# How side-chain replacements shape a minibinder for a (2Fe-2S)-binding protein

The starting design is a 76-residue minibinder with three helices, all of which touch its target, a (2Fe-2S)-binding protein. Every structure and outcome below is a computed prediction, and none has been checked by experiment.

Target sequence: MNIEITINGKLIKREVPVNRRLLDFLRDDLGLKGTKYGCDQGECGACSIILNDKIVTSCIILMAQIPPDSTVLTIEGKDQILQLIQEKFKEFGAAQCGACTPGVIMAATSLLHLNPKANQEEIEEGLCGVLCRCTGYTKIYDAIKEAQKQL

Starting binder: PSEEERRERRRELRRYLIEALKNRREYEVVRDFQNRQIERLERRPGSRSKAHRYNLEYYMEMMEAVEERLEEFRSQ

Predicted complex (target, then binder):
């Protein structure tokens, strides 16, 4: 099938198999390896990216499901909130594990785009879809709250 | 969104699918994948994450267009 999609601000046109997942397209077809494999069942959130301004798990979305007017933001993309969150995660040591950190960063980016003044409860809800066993959530929450001060 | 906005979106998705998918078998591949994921997601009702909800919205929106095309093939 022929697909047309904007990924990280670039219009991409490719021919792909009908069963091509968004996760595999990003990693294998485009070489954007910052989006990580996880459970492949939409449960762990490691593969999370922003599709049309909404956080989704890319491992359970086919390219065939994505209309050509769609946009994707991954961790490799340029976005003010994304860059700020990456900076604060580094500063606070909130990025201990390469497997879950990209998904957490994308969920936090989506959260702050929708609710830049999110309180603690709202931050917890925004991140509950991404399972992280290696980084204490306290550091993650502190990094997000510091990013909020600069919005 | 209004009822008219939903109808227009569905027509737009149908036009896209007609150009993107070549035959009945390709529509069946998409439908079967979507049904499998919807079933999996519904079996986990305790997962209230935004990603869970947004993934479901994507499937429901596209599913209607895919099923309409499959029904057109059956009527031939």
């Amino acid at each position: 099938m022929n697909i047309e999609i904007t990924i990280n601000g670039k219009l991409i046109k490719r021919e792909v198999p009908v069963n091509r997942r968004l996760l595999d397209f990003l990693r294998d077809d485009l070489g954007l390896k910052g989006t990580k494999y996880g459970c492949d069942q939409g449960e762990c959130g490691a593969c999370s990216i922003i599709l049309n301004d909404k956080i989704v798990t890319s491992c359970i979305i086919l390219m065939a499901q994505i209309p050509p007017d769609s946009t994707v933001l991954t961790i490799e993309g340029k976005d003010q909130i994304l860059q700020l969150i990456q900076e604060k995660f580094k500063e606070f040591g909130a990025a201990q594990c390469g497997a879950c950190t990209p998904g957490v960063i994308m969920a936090a980016t989506s959260l702050l785009h929708l609710n830049p003044k999110a309180n603690q409860e709202e931050i917890e809800e925004g991140l509950c879809g991404v399972l992280c066993r290696c980084t204490g959530y306290t550091k993650i929450y502190d990094a997000i709250k510091e990013a909020q001060k600069q919005l | 969104p209004s009822e008219e906005e939903r109808r227009e979106r569905r027509r737009e998705l149908r036009r896209y699918l007609i150009e993107a998918l070549k035959n009945r078998r390709e529509y069946e591949v998409v439908r079967d994948f979507q049904n499998r994921q919807i079933e999996r997601l519904e079996r986990r009702p305790g997962s209230r994450s935004k990603a869970h909800r947004y993934n479901l919205e994507y499937y429901m929106e596209m599913m209607e267009a895919v099923e309409e095309r499959l029904e057109e093939f059956r009527s031939q």

Target residues are always labelled as such, and all others belong to the binder. Helix 1 rests L13 and Y16 against target P67. Helix 2 runs from target V18 across target L62 and I60, and the loop after it places R44 in a salt bridge with target E43. Helix 3 follows the target strand from K54 to T57, with N55 hydrogen bonding to target T57.

Each variant is made from, and compared with, the best design so far, called the template.

## E26G

E26G is predicted to be harmful. In helix 2, E26 lies against target V18, which glycine hardly reaches. The lost packing is a likely cause, and glycine's flexibility may also unsettle the helix. The starting design remains the template.

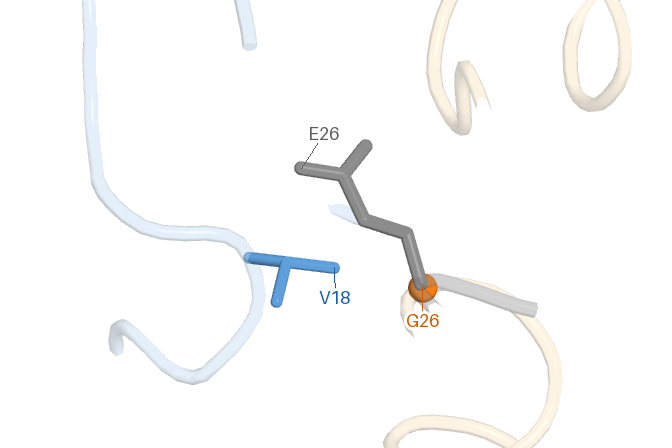
E26G beside target V18, with the old side chain in gray, the new one in orange and target residues in blue. Each close-up shows one of several predicted models, with close polar atoms joined by dashes; the text counts only contacts that most of the models share.

## A51S

With A51S, the modelled interface is essentially unchanged. Alanine and serine both sit against target I55 and V56 from helix 3, so there seems to be room for a hydroxyl but no reward for it. The template keeps alanine.

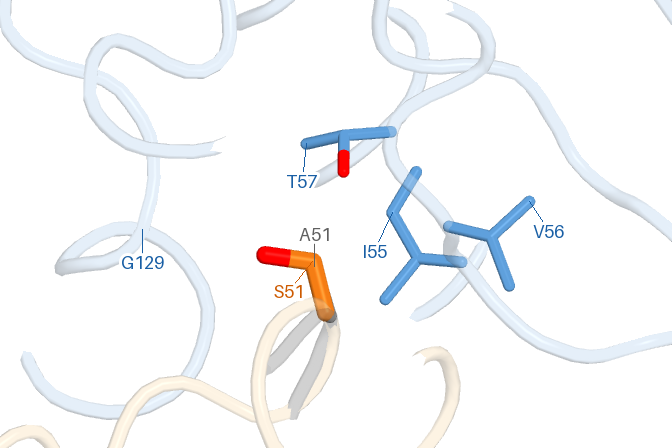
A51S with target I55, V56, T57 and G129.

## F33M+Q37S

The modelled interface deteriorates sharply with F33M+Q37S. In the template's helix 2, F33 covers target I60 and L62, and Q37 also leans on target I60. The variant cannot be placed reliably, so its contacts are unknown. Thinner cover over this hydrophobic patch is a plausible cause, though the effects of the two replacements cannot be separated.

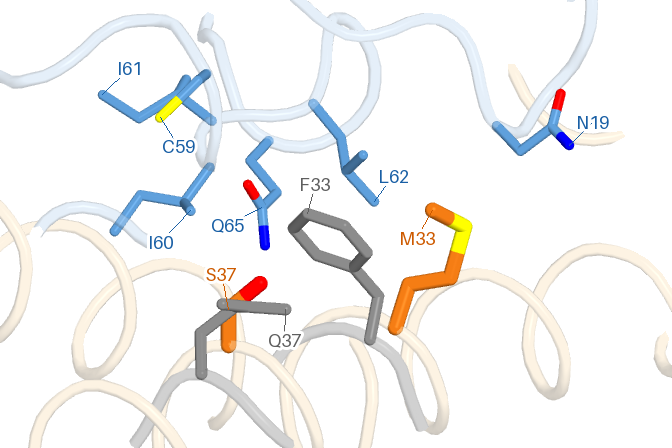
F33M+Q37S near target C59, I60, I61 and L62.

## V29N+Y54E+Y59F

V29N+Y54E+Y59F is predicted to be very harmful, and no dependable binding pose emerges. In the template, V29 meets target V18, Y54 lies on target K54 and I55, and Y59 touches target I60 and Q65 while hydrogen bonding to the former's backbone. The variant makes two packing residues more polar and removes a hydroxyl from the third. Any of these changes could contribute.

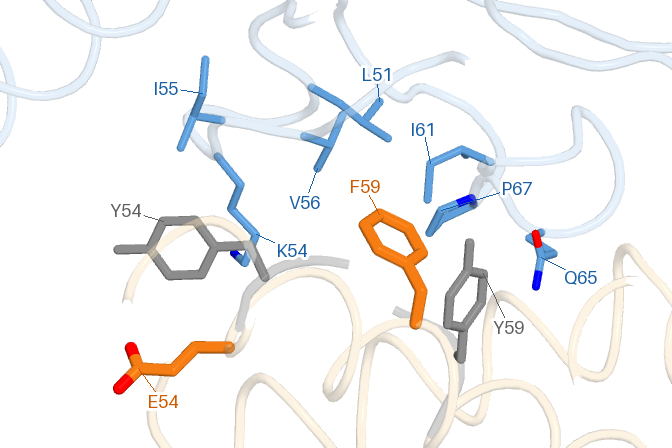
Y59F and Y54E with target K54, I55, I61 and Q65.

## L21R

L21R causes the modelled interface to deteriorate. The leucine, in the loop after helix 1, touches target M1. Arginine keeps that contact and adds packing and a backbone hydrogen bond at target A64. However, the binder shifts: L13 leaves target P67, Y16 loses its hydrogen bond to target I66, and Y54 leaves target I55. The local gain seems outweighed by these losses elsewhere.

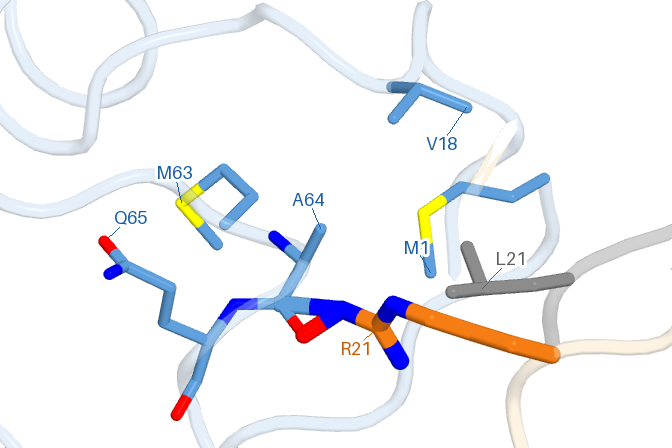
L21R with target M1, V18 and A64.

## Y58F

The modelled interface improves with Y58F. In helix 3, tyrosine packs against target L51, whereas phenylalanine also reaches target I61, Q65 and I66. A hydroxyl is costly to bury without a partner, so removing it probably lets the ring settle into these largely hydrophobic surroundings. This variant becomes the template.

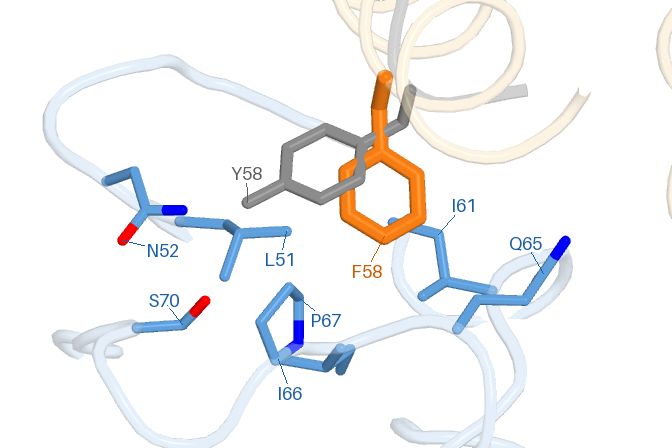
Y58F among target L51, I61, Q65 and I66.

## R9H+A20S

Together, R9H+A20S are predicted to be harmful. Both lie in helix 1. In the current template R9 forms a salt bridge with target D69, while histidine instead touches target K54. A20 grazes target M1, while serine hydrogen bonds to the backbone of target A64.

The binder moves, bringing L13 and L17 onto target Q65 but losing L13 on target P67, L21 on target M1 and the Y16 hydrogen bond to target I66. The missing salt bridge or the displacement could be responsible. Neither replacement is kept.

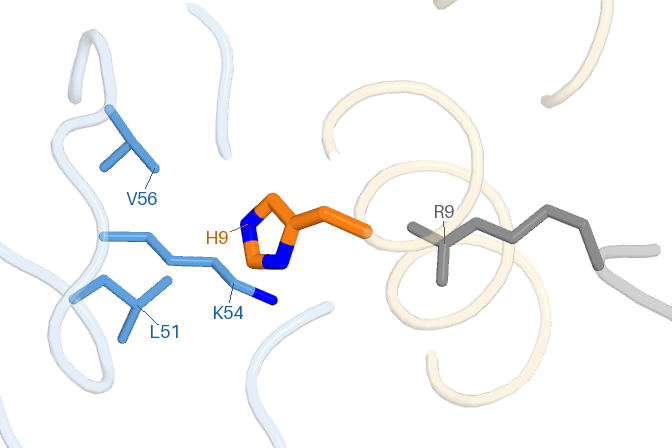
R9H with target L51, K54 and V56, the old binder being laid onto the new pose.

## F33A+R40H

Under F33A+R40H, the modelled interface deteriorates. F33 spans target I60, I61 and L62, but alanine retains only the last of these. Histidine at position 40 touches target Q41, as arginine does. The pose also shifts, bringing L21 and V30 onto target V18 while A51 leaves target V56 and Y54 leaves target I55. Losing the aromatic ring is a plausible explanation, although R40H may share the cost.

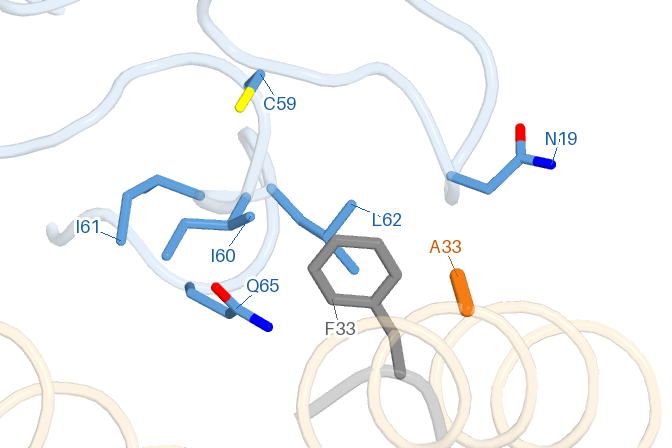
F33A facing target I60, I61 and L62.

## Y16F+M62F

Y16F+M62F is predicted to be helpful. In helix 1, F16 gives up the tyrosine's hydrogen bonds to the backbone of target A64 and I66. It stays on target I66, P67 and P68 and adds packing on target M1 and A64. In helix 3, position 62 keeps target Q65 and trades target P67 for target A64.

Elsewhere, L21 and V30 gain target V18, while R9 loses its salt bridge and F33 leaves target I60. Aromatic packing around this part of the target may more than repay the lost polar contacts, but neither ring can be credited alone. Both join Y58F in the template.

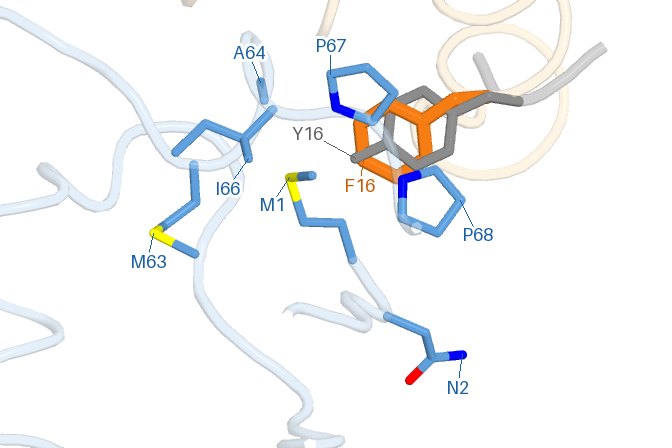
Y16F with target M1, A64, I66, P67 and P68.

## N23T

N23T is predicted to be harmless, with no real gain. Neither asparagine nor threonine makes a lasting contact with the target from this loop position, which fits the neutral result. The template keeps N23.

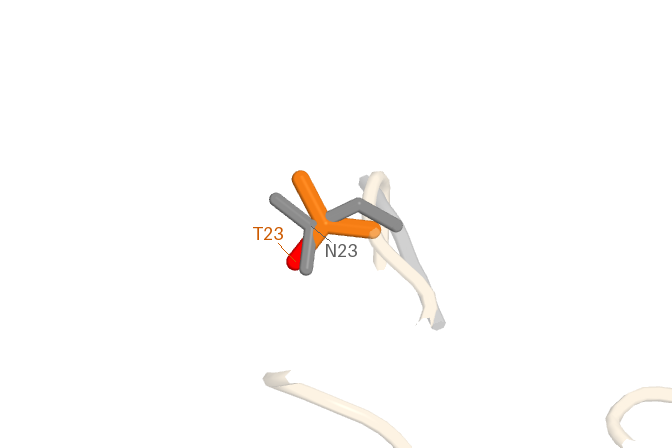
N23T, with no target residue near enough to be drawn.

## N55K+F58Y

N55K+F58Y makes the modelled interface deteriorate severely, leaving no trustworthy pose. In the template, N55 fits against target V56 and I60 and hydrogen bonds to both the backbone and side chain of target T57. A long, charged lysine is unlikely to reproduce that compact amide arrangement. F58Y also restores the less favored tyrosine where the ring meets target L51, K54, V56 and I61, so both replacements may contribute.

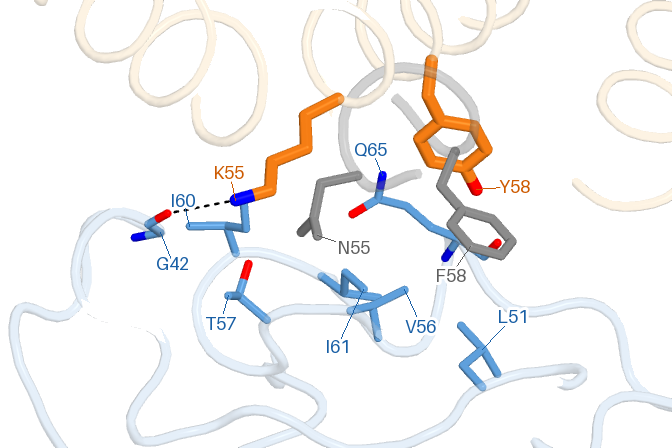
F58Y and N55K with target L51, V56, T57, I60 and I61.

## R24E+N55K+Y59H

The combination R24E+N55K+Y59H is predicted to be very harmful. Position 24 has no stable target contact before or after. K55 only brushes target G42 and T57, with the asparagine's packing and hydrogen bonds gone. Y59 makes only glancing contact with target Q65 in this template, whereas histidine hydrogen bonds to it and rests on target I60. The contacts point toward N55K as the main problem, although it is not tested alone.

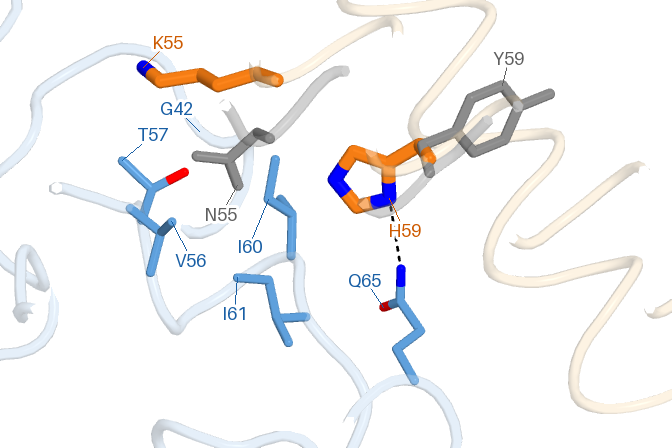
N55K and Y59H with target G42, T57, I60 and Q65.

## L17I

The modelled interface deteriorates with L17I. From helix 1, leucine sits against target A64, which isoleucine scarcely touches. The two are equal in size, but isoleucine branches closer to the backbone, so the shape of the side chain appears to matter here as well as its hydrophobicity.

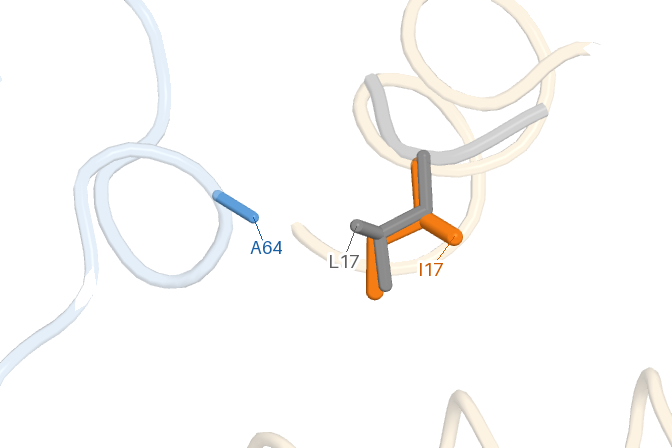
L17I beside target A64.

## Q34S+Y54A+N55K

Q34S+Y54A+N55K is predicted to be severely harmful, and the binder's position becomes uncertain. In the template, Q34 touches target L62 and hydrogen bonds to target Q65 and the backbone of target I60. Y54 and N55 together hold the target strand from K54 to T57. Changing both neighbors probably undermines the grip of helix 3, but the share of each replacement is unknown.

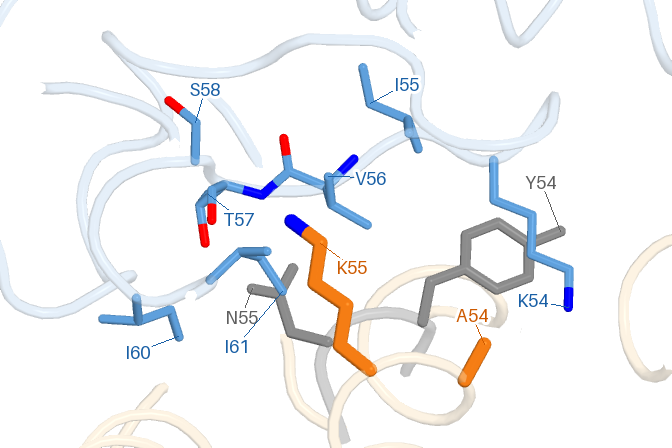
N55K and Y54A along target K54, I55, V56 and T57, with the variant laid onto the earlier design's pose.

## Q34N+Y54A

With Q34N+Y54A, the modelled interface deteriorates greatly. The shorter N34 keeps the hydrogen bond to target Q65 but loses the contacts with target I60 and L62. A54 still touches target K54 but no longer reaches target I55. Elsewhere, F16 and A20 leave target M1. Since N55 is retained, a large loss does not require N55K. Uncovering target I55 is one possible cause, though Q34N cannot be excluded.

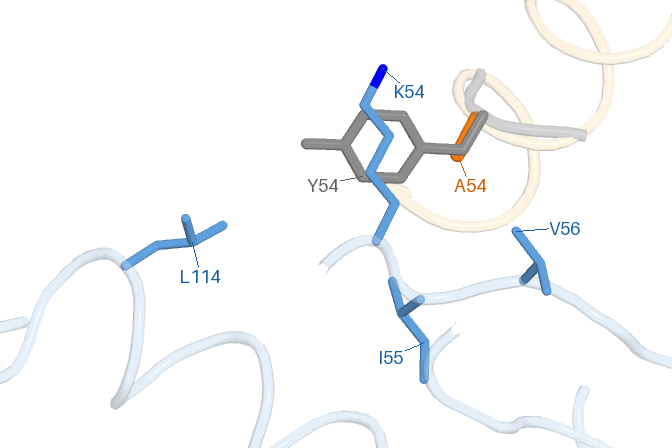
Y54A with target K54, I55, V56 and L114.

## R44N

On its own, R44N is predicted to be very harmful. From the loop between helices 2 and 3, arginine lies against target E43 and forms a salt bridge with it. Asparagine manages a hydrogen bond to the same residue but lacks the charge and reach. This suggests that a neutral polar contact is a poor substitute for the ion pair here.

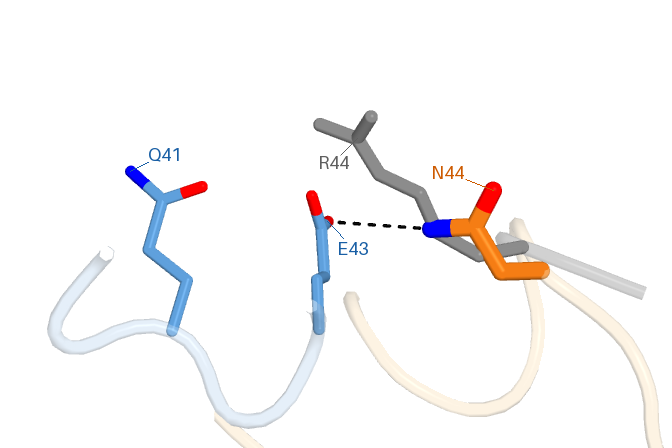
R44N with target Q41 and E43.

## K50L+Y54D

The modelled interface deteriorates steeply with K50L+Y54D. Position 50 only skims target I55 and L114 with either side chain. D54 stays on target K54 and swaps the tyrosine's packing on target I55 for a hydrogen bond to that residue's backbone. Q34 also loses its hold on target I60 and L62.

An acid beside a target lysine is evidently no guarantee of a gain. Every variant that removes Y54 fares much worse, which suggests the ring matters, although each carries other replacements.

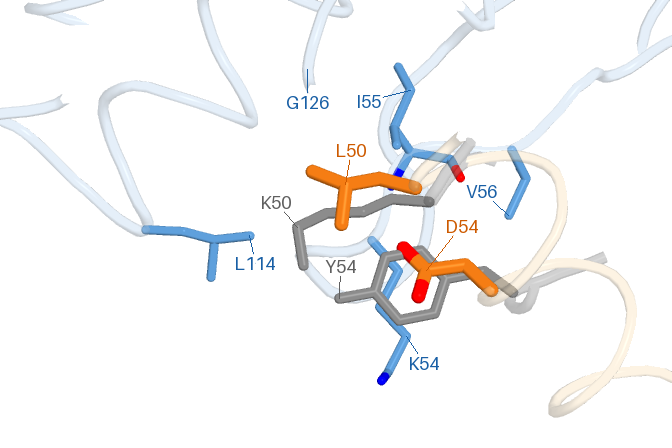
Y54D and K50L with target K54, I55, L114 and G126.

## F62Q

F62Q is predicted to be harmful. Phenylalanine rests on target A64 and Q65, while glutamine keeps only the latter and hydrogen bonds to its backbone. F16 and A20 also come away from target M1. The new hydrogen bond apparently does not repay the lost nonpolar packing, and the template keeps F62.

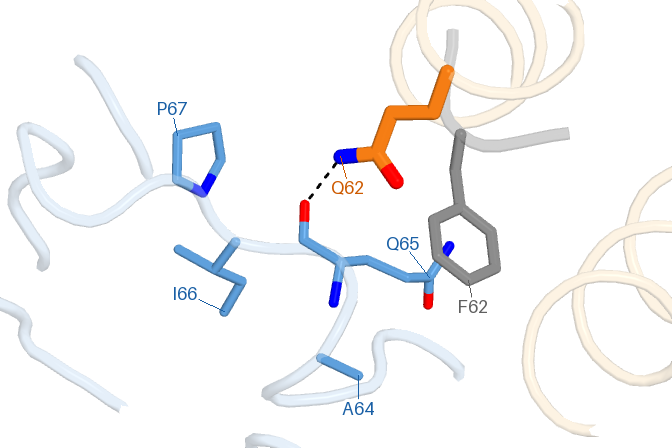
F62Q with target A64, Q65, I66 and P67.

## Q34S+G46N+Y59H

With Q34S+G46N+Y59H, the modelled interface improves. S34 keeps the hydrogen bond to target Q65 but gives up packing on target L62 and the bond to the backbone of target I60. H59 now bonds to that backbone and packs on the same residue, where Y59 merely grazes target Q65. In the loop, G46 has no steady contact and N46 lightly touches target C128.

F33 also regains target I60 and I61, and L21 returns to target M1 as F16 and A20 leave it. Histidine may be taking over a job from glutamine, but no replacement is isolated. Q34S and Y59H each appeared earlier alongside N55K, so a poor combination need not condemn all its members. All three replacements enter the template.

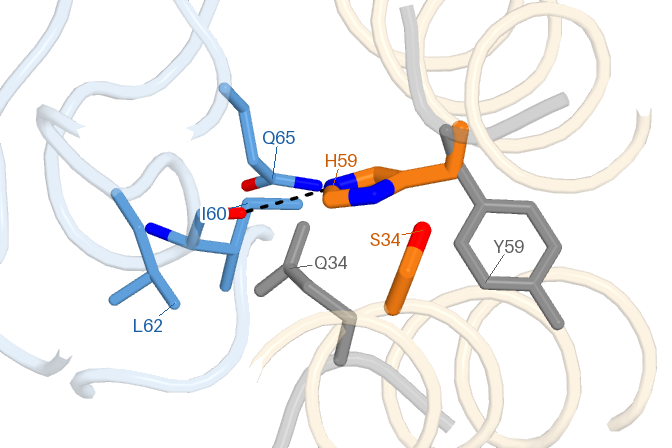
Q34S and Y59H with target I60, L62 and Q65.

## Y16F+Q34S+G46N+Y58F+Y59H+M62F

The best design overall carries these six replacements. Its modelled interface is greatly improved over the start and is predicted with confidence.

Final binder: PSEEERRERRRELRRFLIEALKNRREYEVVRDFSNRQIERLERRPNSRSKAHRYNLEFHMEFMEAVEERLEEFRSQ

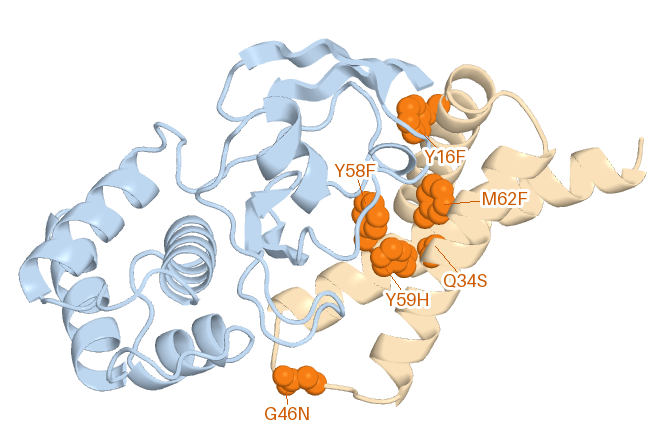
The whole final complex, with the target in pale blue, the binder in pale orange and side chains that differ from the start as orange spheres.

The predictions favor aromatic cover over the target's hydrophobic patches. Phenylalanine at 58, against target L51 and I61, has the clearest support, and phenylalanine at 62 is preferred to glutamine beside target Q65. Combined replacements also point to F16 on target A64 and I66 through P68, F33 on target I60 through L62, and Y54 on target K54 and I55.

The favored polar contacts are specific: a long, positive R44 for target E43, and a compact amide at 55 for target T57. S34 and H59, introduced together with N46, supply hydrogen bonds to target Q65 and the backbone of target I60. Positions 23 and 51 accept the mild replacements tried, without benefit.

The predictions argue against glycine at 26, isoleucine at 17, arginine at 21 and combinations that put lysine at 55 or remove the ring at 33 or 54. More broadly, they disfavor gaining a hydrogen bond at the price of established packing or the salt bridge to target E43.